The target was a transcriptional repressor from Eubacteriales.

Target sequence: MTSGSNYKTKQREIMLSYLESRPGVHITAADVYDHFRAQGVTIGQSTVYRQLEKFVDEGILNKYVLESGSSACFEYVGMSVHKKNETCFHCKCEKCGKLIHLKCEELEEIQKHLYSEHRFKLDPLRTVFYGMCDDCLESKA

Starting minibinder: SKEERELERALKKLLKEMERLEKKALRKLPKRKRKEFKREFKRLRRRFKVLFRVYFKRFKRAGKSVKELYDDFVRNLKKAIKELMAQ

The predicted pose of the binder on its target:
């Protein structure tokens, strides 16, 4: 006998499978929402966010609150003792608000340089590069 | 159901092994490291409970054995404990 049958279990499984395929990578609620759309699955953006928060509560995801308020990203933890990926930098498009996740050696070297040569400990999660994403550049609006 | 009882038995066995390995690790740790280890292990245990239930359903759907699932989780648990002790 199934107790507490819930069609939301299917949505939860789809989301978890997506997260599992991207271990250690920062993702946003928008990234997850886009994944559901690409799969032809209808889901509300608020529903996506609430499920991500539930996974944070369960310890499945790390949550990072970026600069001042509205921007958060998430990271799948899985079965490892995963160090929080606090070295992820972000770009934010000033036109559409898209948040782009950066993970590259050049930015890690900048972090090391600031520490060793300028005695400054950079906080990558609070460092946001503002500019314009490719989609907005192509639109020339 | 029979599947739910099998899940709960396997999960109980996993949690018991987690407790055993936690105690073993605590005996090896310097006192200054034990508080942080307990905190991180509590997070690990919570996470493993959730993941074990998810993977159990996947394994049963795929016709895979519960023993294979259990062994995989214990292997990952040992790796995780080693990492926690190294912090």

All structures were predicted, and every binding outcome was computed from them rather than measured.

## Variant 1

R46Y+Y55H changed two residues on the binder's second helix. R46 had rested against target E58, while Y55 had hydrogen-bonded to target E20 and touched target M79. Modelling suggested that the pair hindered recognition, so the starting sequence remained the working design.

Y46 still met target E58, and H55 kept the hydrogen bond but lost the methionine contact. The smaller ring may have supplied tyrosine's polarity without its reach.

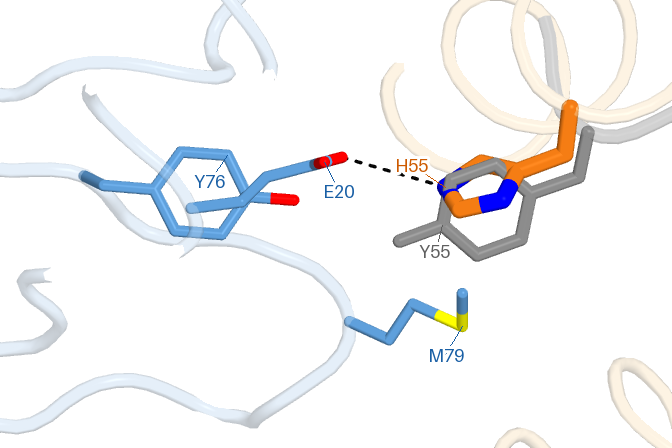
Y55H beside target E20, Y76 and M79, with the old side chain gray, the new one orange and target residues blue. Only one of the repeated predictions is pictured each time, with dashes for its possible hydrogen bonds; the description keeps to bonds found in a majority of the models.

## Variant 2

In R46H+R47Q+L51V+R58Y, binder R46 had touched target E58, and R47 had lain along target G59, I60 and V77, hydrogen-bonding to the backbone of G78 and S80. Binder L51 had contacted target I60 and G78, and binder R58 had formed salt bridges with target E13 and E20.

The mutations rendered the binder much less potent in prediction, and it was not placed reliably. Lost charge pairing and reduced nonpolar bulk were both plausible causes.

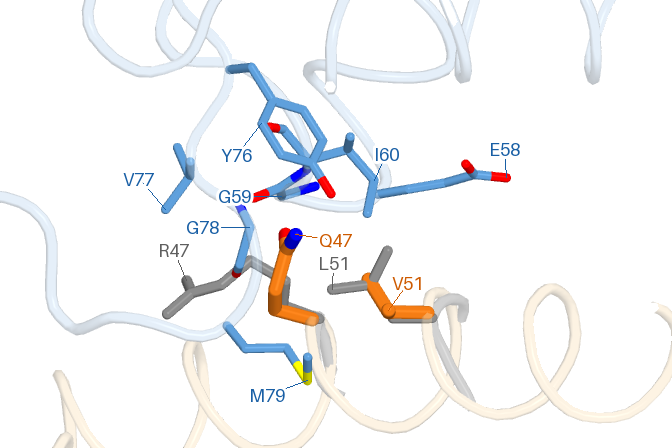
R47Q and L51V laid onto the earlier design's pose, near target G59, I60, V77 and G78.

## Variant 3

E4K+F48Y+L51A+L84V altered three hydrophobic contacts: F48 with target M79, L51 with target I60 and G78, and L84 with target V81. E4, on the binder's first helix, had no lasting partner.

The predicted effect on binding was strongly negative, and the binder's position was uncertain. Shortening both leucines may have left gaps against the target.

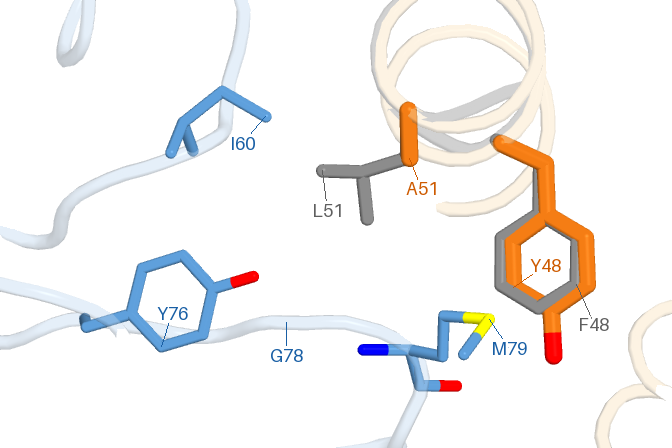
L51A and F48Y laid onto the earlier design's pose, near target I60, Y76, G78 and M79.

## Variant 4

F48H+L84Y replaced the phenylalanine against target M79 and the third-helix leucine against target V81. Predicted binding dropped.

Both new side chains kept those partners, and binder L44 also reached target V81, so the contacts alone did not explain the decline. More polar rings perhaps suited these greasy neighbours less well.

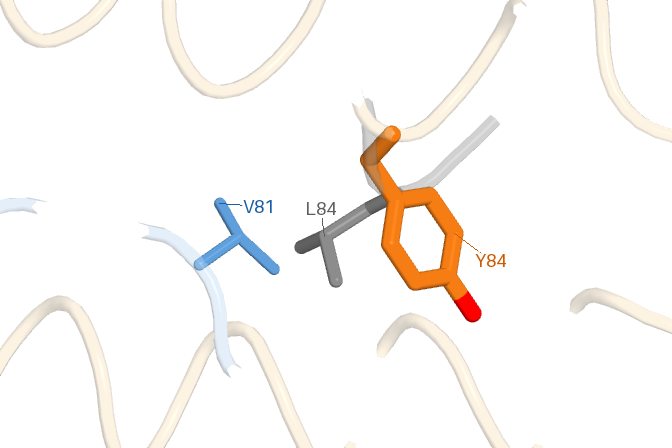
L84Y beside target V81.

## Variant 5

Before R46L+L51M+F73V+E83V, binder R46 had touched target E58, and L51 target I60 and G78. On the third helix, F73 had met target M79, and E83 had touched target V81 and hydrogen-bonded to its backbone. Modelling suggested that recognition was essentially unaffected, and the working design stood.

L46 and V73 kept their partners, while M51 added target M79 to its own. V83 only grazed target V81, binder N76 left target M79, and binder R47 shifted its packing from target I60 to G78. Flexible methionine seemed an acceptable substitute for leucine, though gains and losses may have cancelled.

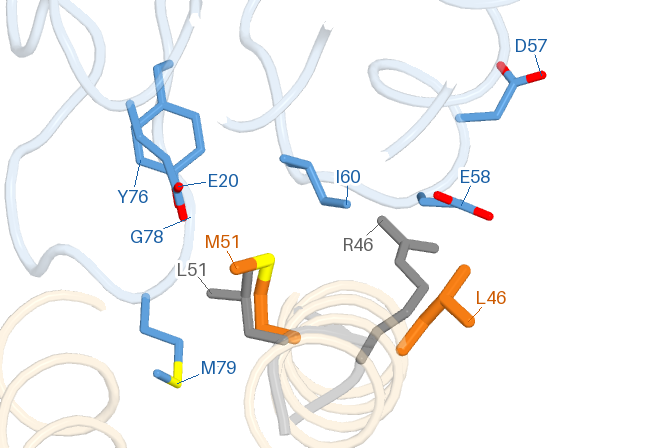
L51M and R46L near target E58, I60, G78 and M79.

## Variant 6

R58T+D72E removed the arginine bridging target E13 and E20 and lengthened a third-helix aspartate that had no steady contact. The pair rendered the binder less potent in prediction.

T58 only brushed target E13, and binder E72 remained unengaged. New contacts from binder L51, V54 and K57 to target L16, E13 and T9, respectively, apparently could not replace the salt bridges. Threonine is short and uncharged, a poor match for two glutamates.

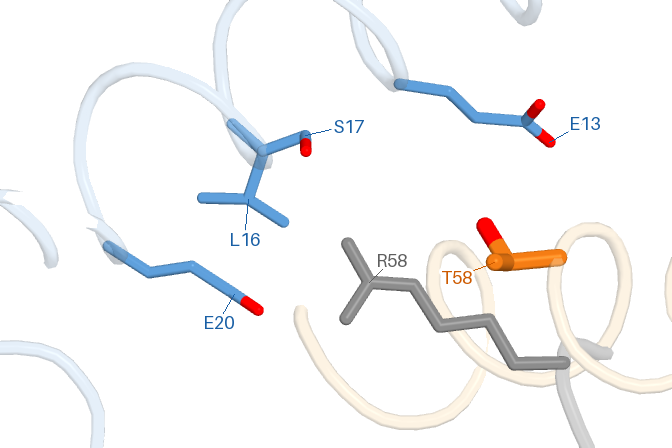
R58T facing target E13, L16, S17 and E20.

## Variant 7

F48W+E83D enlarged the ring against target M79 and shortened the acid that had hydrogen-bonded to the backbone of target V81. The computed effect on binding was about neutral, and neither mutation was kept.

W48 still met target M79, whereas D83 made no lasting contact. Either the glutamate's interactions mattered little or the larger ring compensated.

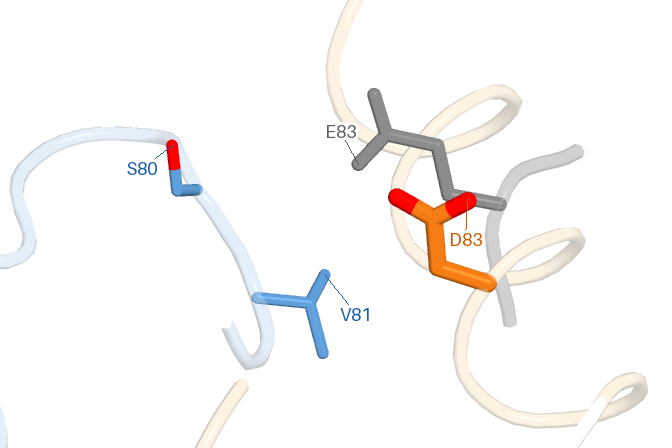
E83D near target S80 and V81.

## Variant 8

R58G+F73Y removed the side chain paired with target E13 and E20 and added a hydroxyl to a ring touching target M79. Predicted binding fell.

No dependable arrangement of the complex emerged. Glycine cannot form salt bridges and tends to destabilize helices, making it a likely culprit, although F73Y could have contributed.

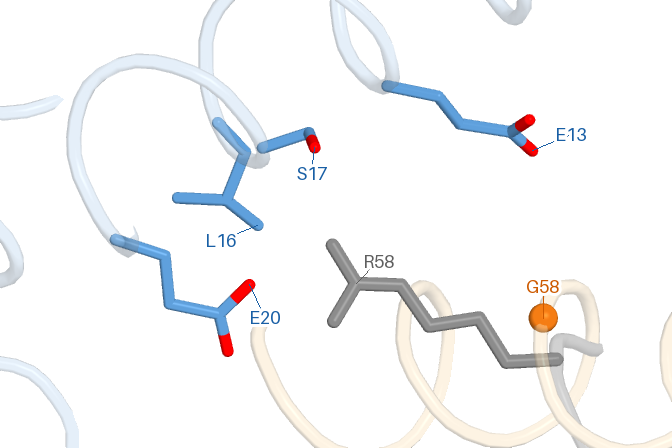
R58G facing target E13, L16, S17 and E20.

## Variant 9

E4D+L51F+R58E+F73N changed the unengaged E4, the leucine against target I60 and G78, the arginine paired with target E13 and E20, and a phenylalanine against target M79. Modelling suggested that the set severely hindered recognition.

The new contacts could not be read reliably. A glutamate facing two target glutamates would probably be repelled, while F51 may have been too bulky and N73 too polar.

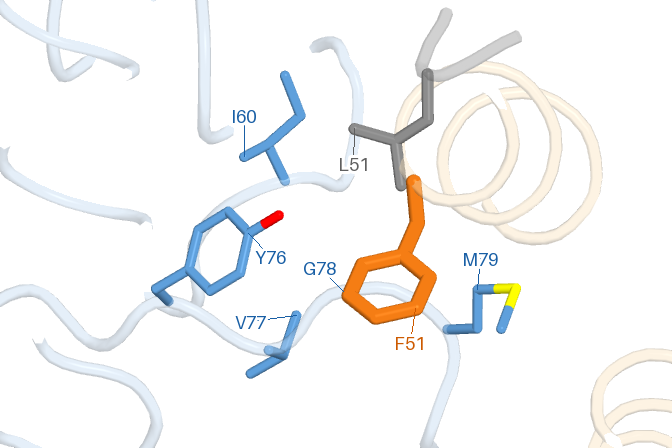
L51F near target I60, Y76, G78 and M79.

## Variant 10

R46K+F73M kept a positive charge beside target E58 and a nonpolar side chain beside target M79. It left the binder neither more nor less potent in prediction and was not adopted.

Both contacts persisted, and K46 added a hydrogen bond to the backbone of target D57. As in variant 5, binder position 73 did not appear to need an aromatic ring.

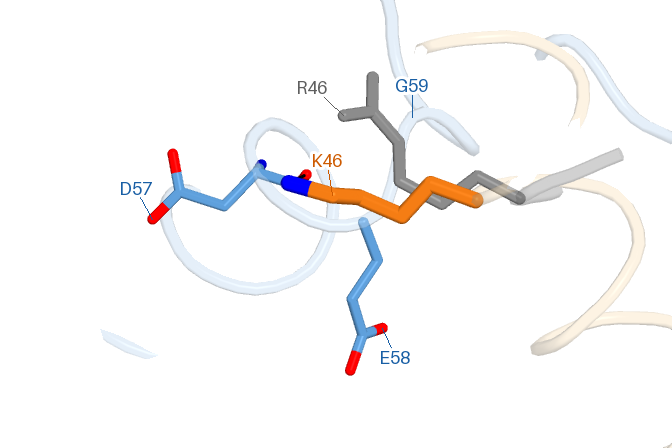
R46K beside target D57, E58 and G59.

## Variant 11

In R43S+F48A+V54K+L84M, binder R43 had only skimmed target N62, while F48, V54 and L84 had rested on target M79, L16 and V81, respectively. The predicted effect on binding was strongly negative.

With no trustworthy placement, the cause was uncertain. Lysine may have put a charge against the target's nonpolar L16, and alanine may have left its M79 less covered.

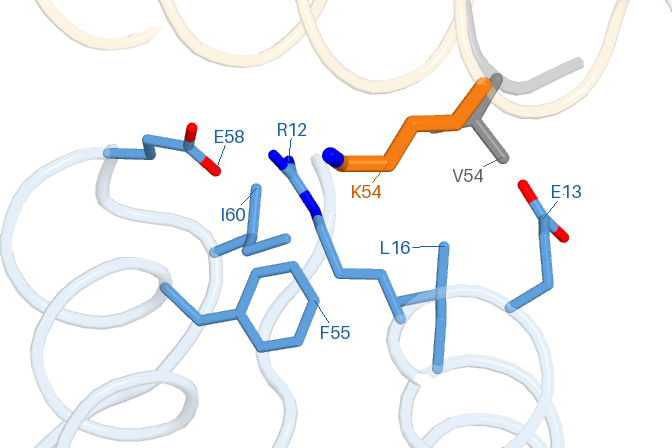
V54K near target R12, E13, L16 and I60.

## Variant 12

V50M+R58Q replaced the valine against target E58 and I60 and the arginine bridging target E13 and E20. Predicted binding dropped sharply.

The complex was poorly defined. Glutamine can hydrogen-bond but lacks the charge for a salt bridge, and methionine may have crowded the valine's site.

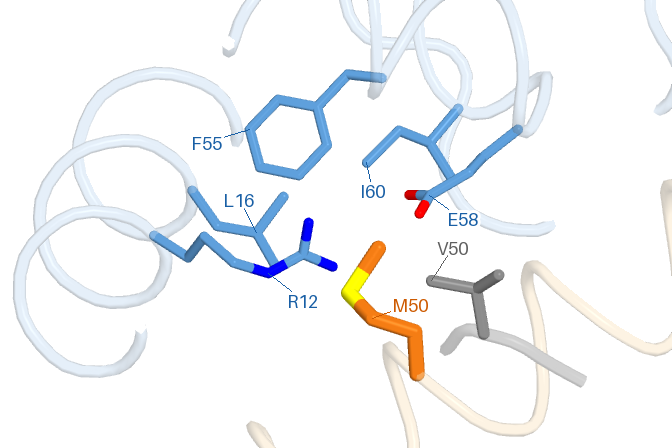
V50M near target L16, F55, E58 and I60.

## Variant 13

R58N+N76W changed the arginine paired with target E13 and E20 and a third-helix asparagine touching target M79. Modelling suggested that recognition was greatly impaired.

Again the binder had no reliable position. Every variant lacking binder R58 had fared worse, pointing to its salt bridges, although it was never mutated alone. Tryptophan's bulk may have added to the cost.

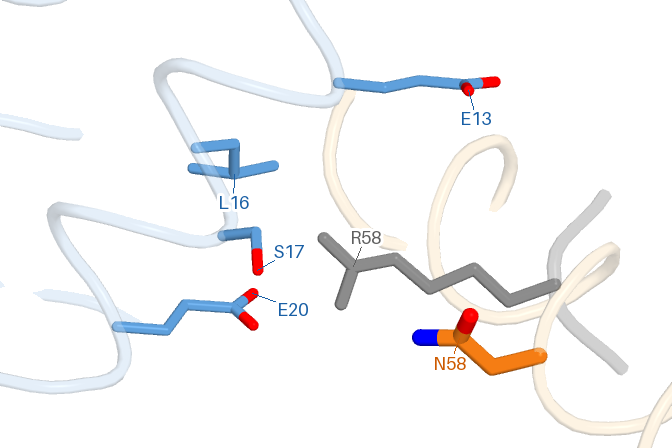
R58N facing target E13, L16, S17 and E20.

## Variant 14

K16R+R46K exchanged basic residues at a first-helix site with no steady contact and at the site touching target E58. Predicted potency was about the same, so the working design was unchanged.

Binder R16 found no partner, while K46 kept target E58 and again bonded to the backbone of target D57. That extra hydrogen bond seemed to add little.

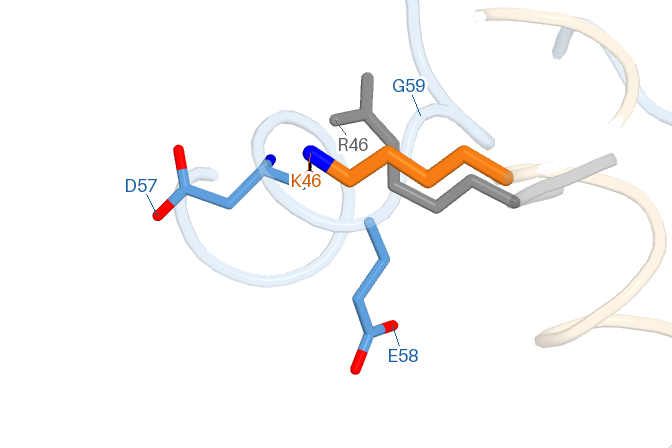
R46K beside target D57, E58 and G59.

## Variant 15

E22R+K35A+R46K+D72Y spanned all three helices. Of the original residues, only R46 had a steady contact, with target E58. The predicted effect on binding was positive, and all four mutations entered the working design.

Y72 now lay against target M79, K46 behaved as before, and R22 and A35 stayed unengaged. Because variants 10 and 14 had been neutral, the added ring beside the methionine was the likeliest explanation. It was not isolated, however, and changes in charge or helix stability may have helped.

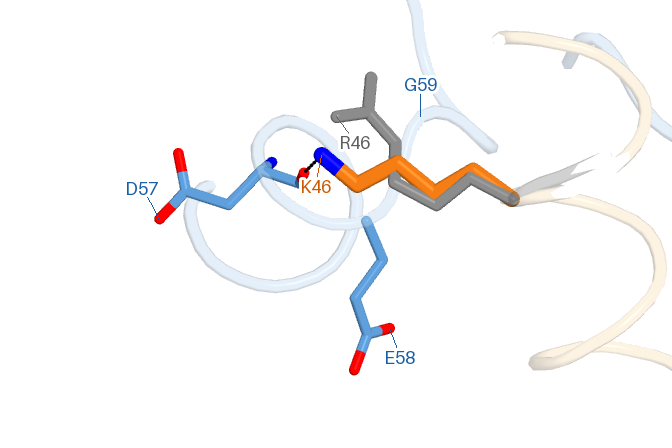
R46K beside target D57, E58 and G59.

## Variant 16

R47S+V54I was made on the new working design. R47 had spread over target G59, I60 and V77 and bonded to the backbone of G78 and S80, while binder V54 had touched target L16. Predicted binding rose greatly, and both mutations were kept.

S47 retained the contacts with target G59 and I60 and the bond to G78, and its backbone hydrogen-bonded to that of target E58. I54 stayed on target L16. Binder R43 now touched target G59 and bonded to its backbone, and binder E36 formed a salt bridge with target K84. Binder K46 lost its packing against target E58, and binder E83 its hydrogen bond to target V81.

Serine may have let the helix settle closer to the target's loops, while isoleucine perhaps filled more space beside the leucine. Neither was tested alone.

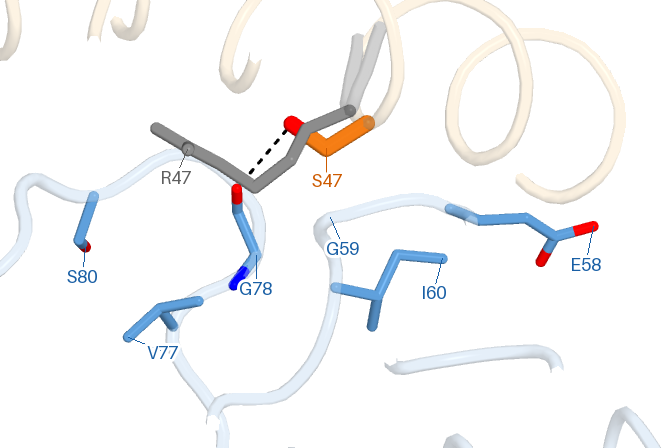
R47S among target E58, G59, I60, V77, G78 and S80.

## What the predictions favored

The best design was variant 16, carrying E22R+K35A+R46K+R47S+V54I+D72Y. It was predicted to bind far better than the start, with a confidently modelled interface.

Final sequence: SKEERELERALKKLLKEMERLRKKALRKLPKRKRAEFKREFKRLRKSFKVLFRIYFKRFKRAGKSVKELYDYFVRNLKKAIKELMAQ

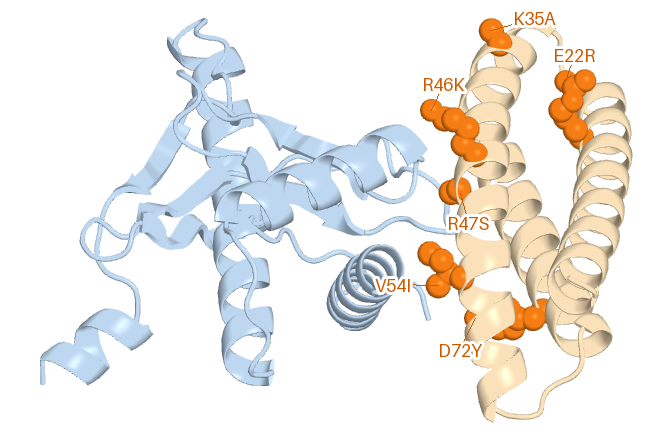
The whole final complex, with the target pale blue, the binder pale orange and side chains that differ from the start as orange spheres.

On the binder's second helix, the predictions favored arginine at 58 for target E13 and E20, and tyrosine at 55 to span target E20 and M79. Medium-sized nonpolar side chains, binder V50, L51 and I54, covered target L16 and I60. A small serine at 47, with binder R43 and K46 nearby, supplied hydrogen bonds to the target's backbone. Binder F48, Y72 and F73 surrounded target M79, and binder L84 met target V81. Binder positions 46 and 83 tolerated some change, as did nonpolar swaps at 73.

The predictions disfavored removing or reversing the charge at binder position 58. More tentatively, since mutations always came in groups, they argued against a smaller or aromatic residue at 51, a charge at 54, extra bulk at 50 or 76, and smaller or more polar residues at 48 and 84.